Target, a polyhydroxyalkanoic acid synthase sequence from Hyphomicrobiales: MDKPIVVTVPHKLGAEAAKARVSKGIERLRTDLDKLARTEVHWTGNTADLQVSALGHTVNAQLDVQNDLLRIEVRVLGLLSGLLNKLSDSLISNVKGSLRLEHSPPKS

Starting nanobody (VHH): QLQLVESGGGLVQAGGSMRLSCAASGSISGYAMGWHRQAPGKQRELVAAILDDDPYDMDSVKGRFTISRDNTKNTVYLQMNSLKVEDTAVYYCARYDTKTAEWPYWGQGTQVTVSS

The site combined helical target residues (D34 to L36, S81 to L83, K86), strand residues (R38, S53, A54, H57) and loop residues (A37, L55, G56, L79, L80). Numbering runs sequentially along each chain and follows no antibody scheme. All structures and effects on binding described here were computed, and none was measured.

In the starting binder's CDR2, A49 lay against target L55, and L51 against target K35 and L36. In CDR3, Y96 hydrogen-bonded to the target backbone at L36 and L55, T98 at K35, and W103 at L55, each also packing there. Binder A101 touched target S53 and formed a backbone-to-backbone hydrogen bond with target G56.

## Trial 1: position 96

With Y96→F in CDR3, computed binding went down. The tyrosine had rested on target L36, A54 and L55 while bonding to the backbone of both leucines. Phenylalanine kept the ring without the hydroxyl, and the variant could not be placed reliably, suggesting that those hydrogen bonds helped seat the loop.

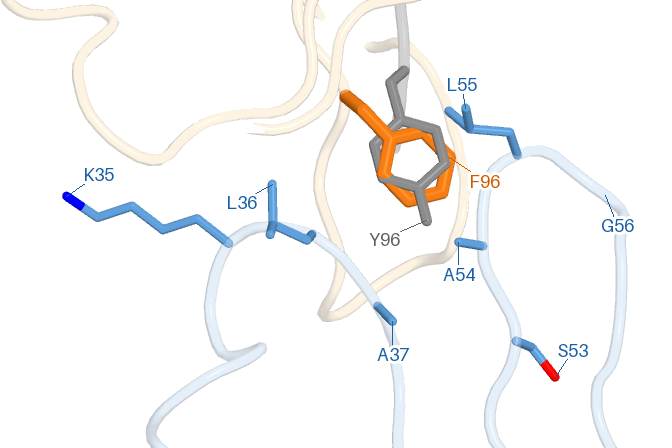
Y96→F near target L36, A54 and L55, with the old side chain gray, the new one orange and target residues blue. The close-ups each come from a single predicted structure, whose polar contacts are dashed; the description keeps to bonds found in a majority of the models.

## Trial 2: position 52

D52→T in CDR2 lowered computed binding. The aspartate had only grazed target K35, and the variant had no dependable pose. Losing a negative charge near that lysine may have mattered, although so light a contact explained little.

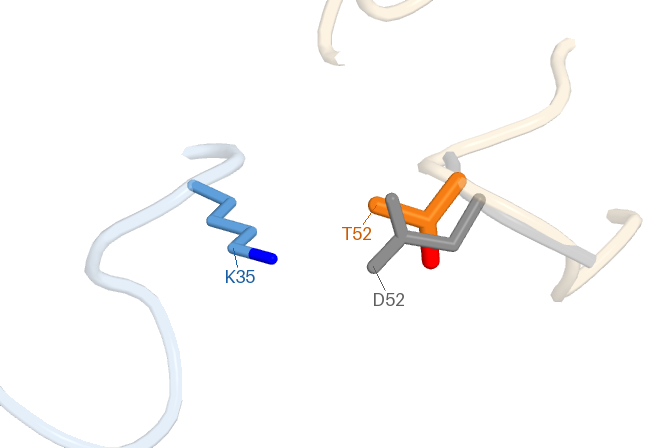
D52→T beside target K35, with the variant laid onto the earlier design's pose.

## Trial 3: positions 52, 58, 96 and 101

D52→S and M58→G in CDR2 came with Y96→R and A101→L in CDR3, and computed binding went down. D52 and M58 had brushed target K35 and S81 respectively, whereas Y96 and A101 had bonded to the target backbone. No reliable pose emerged. A flexible, charged arginine may have been a poor substitute for the ring, but its effect was not isolated.

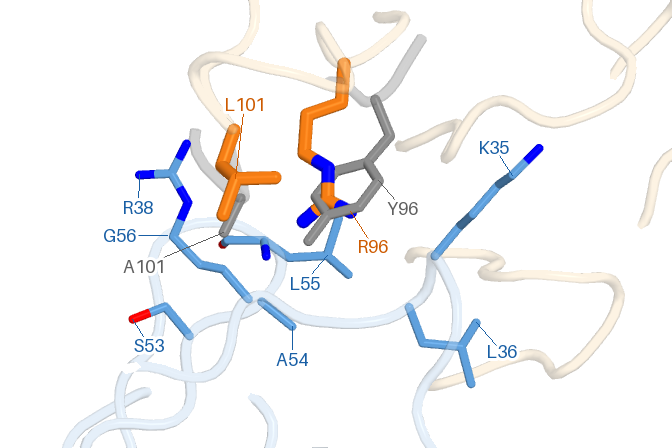
Y96→R and A101→L near target L36, R38, S53 and L55.

## Trial 4: position 96

Computed binding fell sharply with Y96→L. Leucine offered neither a flat ring to lay against target L36, A54 and L55 nor a donor for their backbone, and the binder's placement became uncertain. The larger drop than with phenylalanine suggested that the ring contributed as well as the hydroxyl.

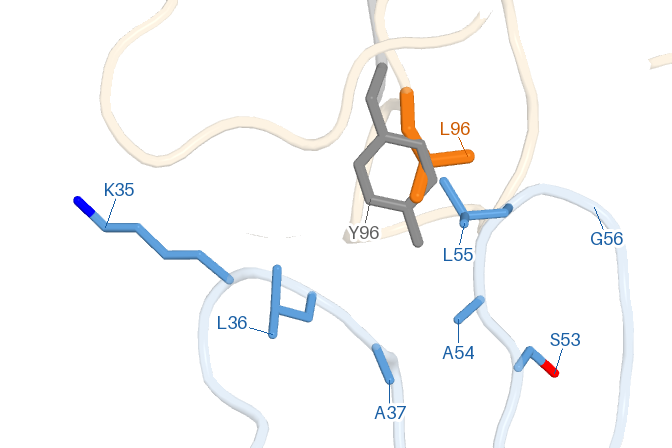
Y96→L among target L36, A54, L55 and G56.

## Trial 5: positions 51, 58, 96 and 98

Together, L51→Q and M58→S in CDR2 and Y96→V and T98→M in CDR3 sent computed binding far down. The CDR3 changes removed hydroxyls that had engaged the target backbone, while glutamine replaced a leucine nestled against target K35 and L36. Any of these could have hurt, and there was no trustworthy pose to inspect.

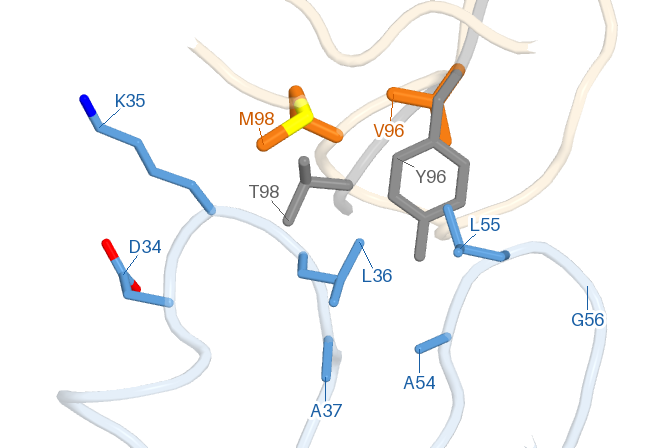
Y96→V and T98→M near target K35, L36 and L55, with the variant laid onto the earlier design's pose.

## Trial 6: position 57

With D57→F in CDR2, computed binding went up sharply. The aspartate had made no steady contact, and the phenylalanine only skimmed target L80. Elsewhere, however, binder L46 now met target L80, binder Y56 reached target L55, and binder D59 hydrogen-bonded to target S81. Replacing a charge with a hydrophobic ring near a leucine plausibly let this whole flank settle. This became the best design so far.

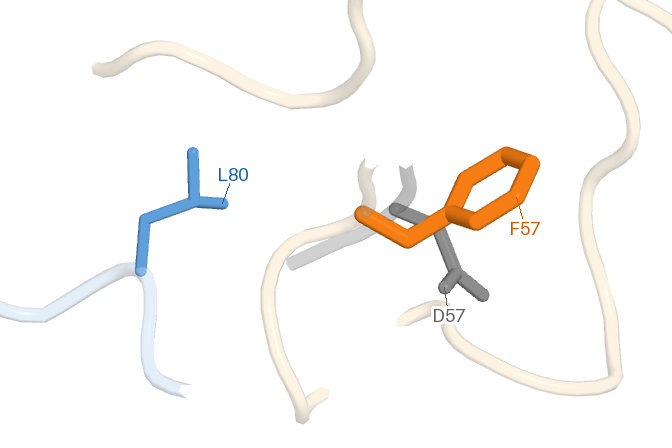
D57→F beside target L80, with the old binder laid onto the new pose.

## Trial 7: positions 56, 96, 98 and 103

Y56→M in CDR2, combined with Y96→F, T98→Q and W103→F in CDR3, lowered computed binding greatly. Y56 had hydrogen-bonded to target K86, and the others to the target backbone at K35, L36 or L55. The variant found no convincing pose. Lost hydrogen bonds were a likely cause, though no single change could be blamed.

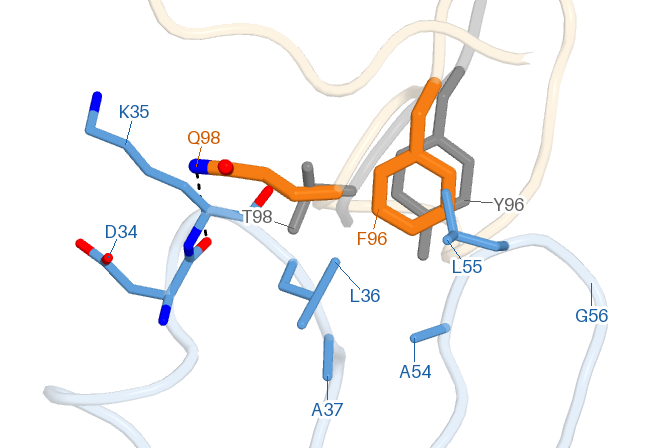
Y96→F and T98→Q near target K35, L36, A37 and L55.

## Trial 8: position 56

Computed binding went down with Y56→I in CDR2. Tyrosine had spanned target L36, L55, L83 and K86, hydrogen-bonding to the lysine, whereas isoleucine reached only L55 and L83. Binder L46 also left target L80, and binder D59 lost its bond to target S81. The long, polar-tipped ring appeared to support the surrounding contacts.

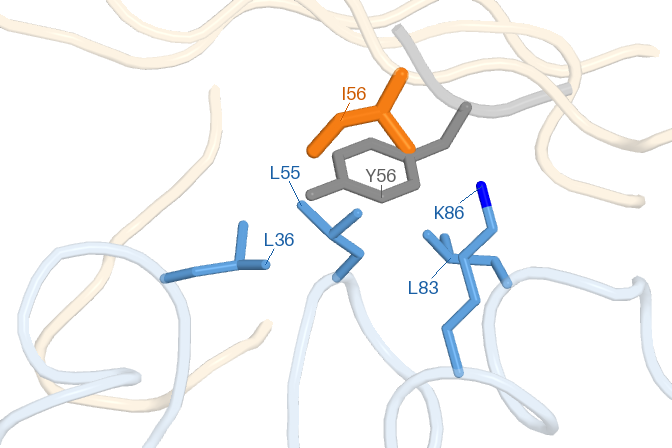
Y56→I among target L36, L55, L83 and K86.

## Trial 9: position 51

L51→V in CDR2 raised computed binding. Leucine had pressed against target K35 and L36, while valine touched those residues and target L55 only lightly. Binder D52 gained a salt bridge with target K35, so the smaller side chain may have made room for the charges to pair. V51 joined F57 in the best design so far.

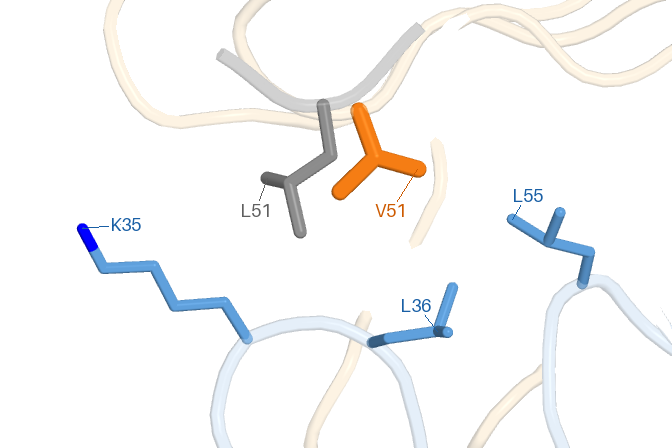
L51→V beside target K35, L36 and L55.

## Trial 10: positions 53, 54, 58 and 103

When D53→K, D54→I and M58→D in CDR2 accompanied W103→Y in CDR3, computed binding dropped steeply. D53 had made no steady contact, D54 had grazed target K86, and M58 had grazed target L79 and L80. W103 had both covered target L55 and bonded to its backbone. The variant could not be placed with confidence, and the altered charges and smaller ring both remained possible causes.

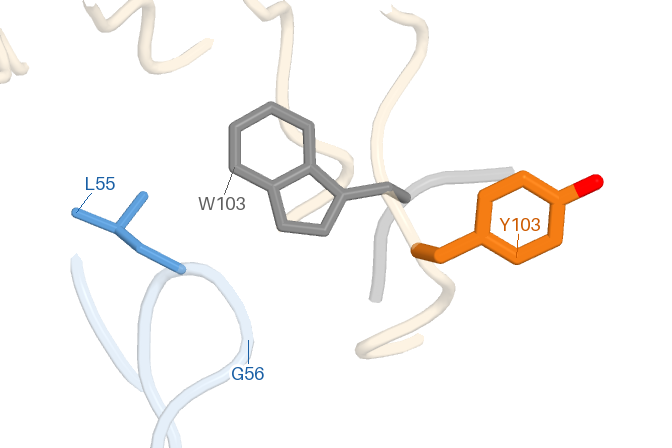
W103→Y beside target L55 and G56.

## Trial 11: position 49

A49→F in CDR2 took computed binding far down. Phenylalanine kept alanine's contact with target L55 and added target L36, which binder Y96 also gained. However, binder Y56 lost that same L36, and binder L46 came away from target H57 and L80. The bulky ring probably displaced packing worth more than it supplied.

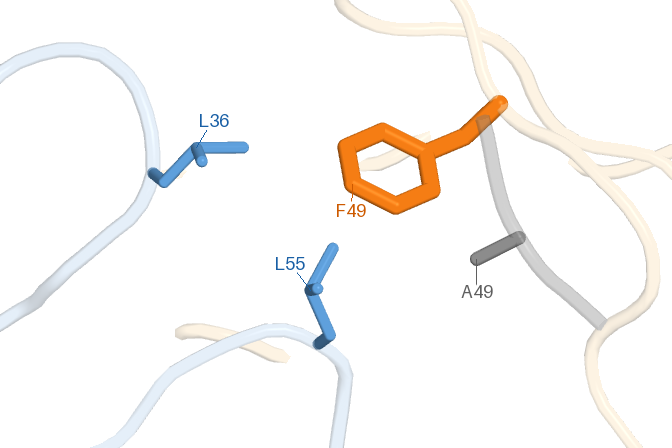
A49→F against target L36 and L55.

## Trial 12: position 58

After M58→D alone in CDR2, computed binding went down. Methionine had lightly touched target L79 and L80, and aspartate brushed only L80. Binder D59 lost its packing and backbone hydrogen bond with target L79, and binder L46 lost target H57. As at position 57, a carboxylate seemed ill suited to this leucine loop.

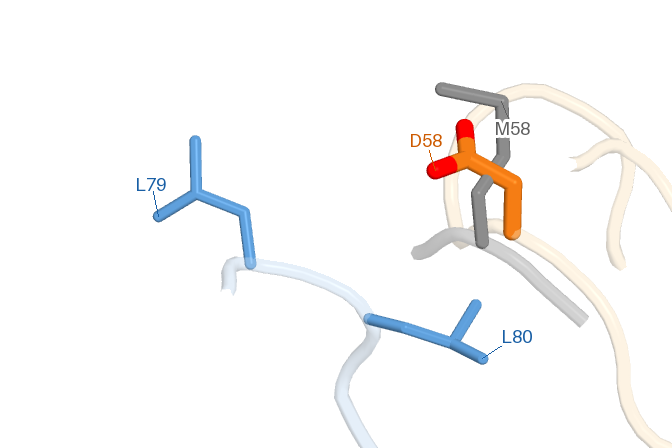
M58→D beside target L79 and L80.

## Trial 13: positions 30, 51, 96 and 98

G30→A in CDR1, V51→L in CDR2, and Y96→W and T98→S in CDR3 together moved computed binding up. A30 just reached target K35, where glycine had made no steady contact, and the restored L51 again sat against target K35 and L36. W96, whose ring NH can donate a hydrogen bond, kept the bond to the target backbone at L36, lost the one at L55, and extended its packing from A54 and L55 to G56. S98 bonded to the target backbone at D34 instead of K35 and lay along K35, L36 and A37.

Binder A101 traded target S53 and G56 for R38, and binder Y56 lost its hydrogen bond to target K86. CDR3 appeared to have reseated, but no change could be credited individually. All four were carried into the best design so far.

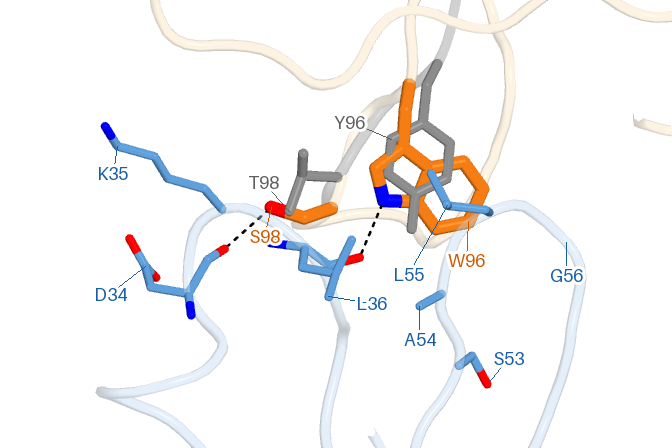
Y96→W and T98→S near target D34, K35, L36, L55 and G56.

## Trial 14: positions 30, 51, 96 and 98

Computed binding fell a long way with A30→L, L51→Y, W96→M and S98→T, and no reliable pose remained. Methionine lacked the ring and the donor that had engaged the target backbone at L36. The other changes all added bulk near target K35, so crowding may also have contributed.

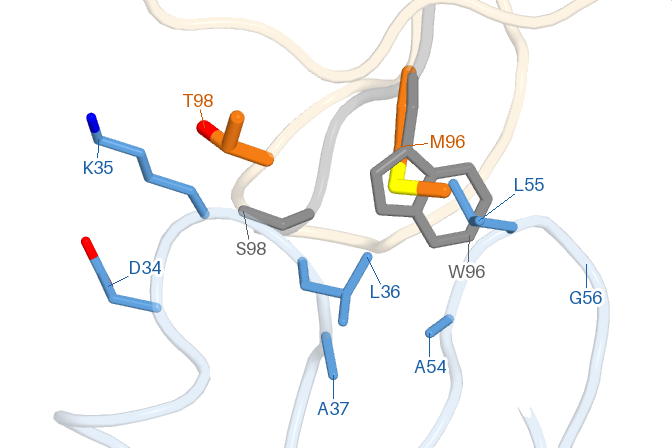
W96→M and S98→T near target D34, K35, L36 and L55, with the variant laid onto the earlier design's pose.

## Trial 15: position 32

With A32→I in CDR1, computed binding went down sharply. Alanine had scarcely met target L55, whereas isoleucine leaned on target L36 and L55. Binder Y56 regained its bond to target K86, but both it and binder A49 lost target L55, and binder W96 lost its bond to the target backbone at L36. As at position 49, added bulk seemed to push neighbours off the target.

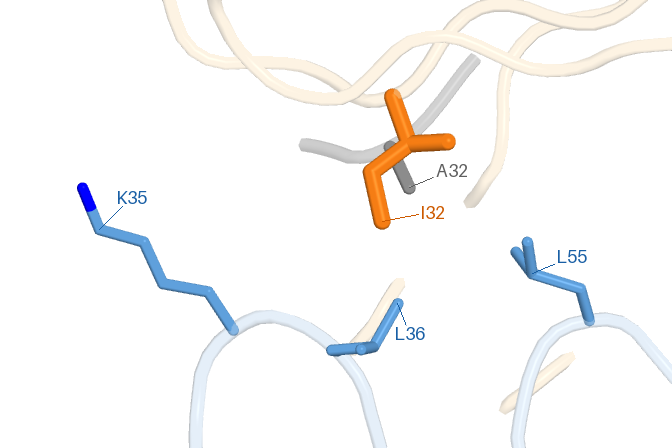
A32→I near target K35, L36 and L55.

## Trial 16: positions 52, 57, 58 and 101

D52→Q, F57→L and M58→F in CDR2, with A101→E in CDR3, brought computed binding far down. D52 had been in light contact with target K35, and F57 and M58 with target L79 and L80, while A101 had rested on target R38. Glutamate could in principle have paired with that arginine, but no credible pose emerged, and the contacts did not identify the cause.

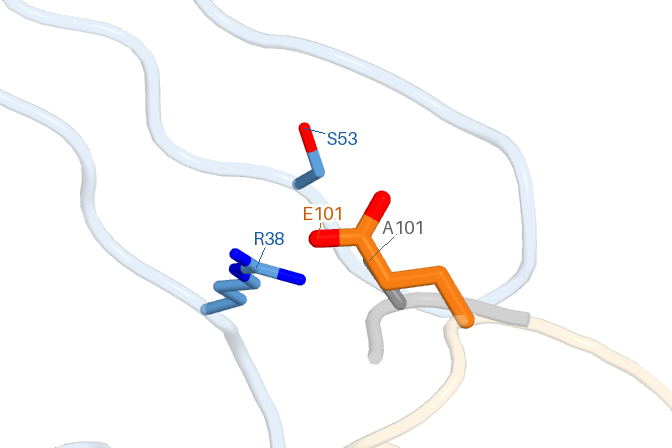
A101→E beside target R38 and S53.

## The best design and what the predictions favored

The best design overall came from trial 13: QLQLVESGGGLVQAGGSMRLSCAASGSISAYAMGWHRQAPGKQRELVAAILDDDPYFMDSVKGRFTISRDNTKNTVYLQMNSLKVEDTAVYYCARWDSKTAEWPYWGQGTQVTVSS

It differed from the start by G30→A, D57→F, Y96→W and T98→S. Its computed binding was far higher, and its interface was predicted with confidence.

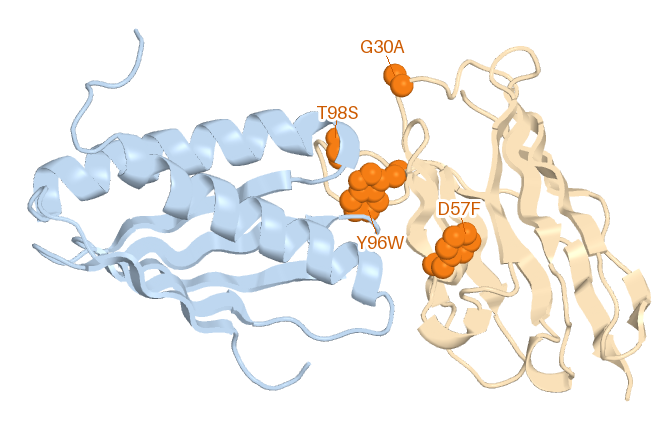
The whole final complex, with the target pale blue, the binder pale orange and side chains that differ from the start as orange spheres.

The predictions favored a binder that surrounded target L55, here with L46, A49, Y56, W96 and W103, and hydrogen-bonded to the exposed target backbone from D34 to L36. Binder position 96 did best with an aromatic ring carrying a donor, either tyrosine or tryptophan, and position 56 preferred tyrosine to isoleucine. The leading designs also had a small hydroxyl side chain at 98, alanine at 101 and tryptophan at 103, although these positions were never varied alone. Facing target K35, binder position 51 accepted leucine or valine, with valine ahead in the only direct comparison, and 52 preferred aspartate to threonine.

Along target L79 to S81, the predictions favored hydrophobic F57 and M58 on the binder, which touched lightly themselves but appeared to help its framework residues L46 and D59 engage. They argued against aspartate at binder positions 57 or 58, against removing the ring or donor at 96, and against bulky replacements for the alanines at 32 and 49, which gained contacts at their neighbours' expense.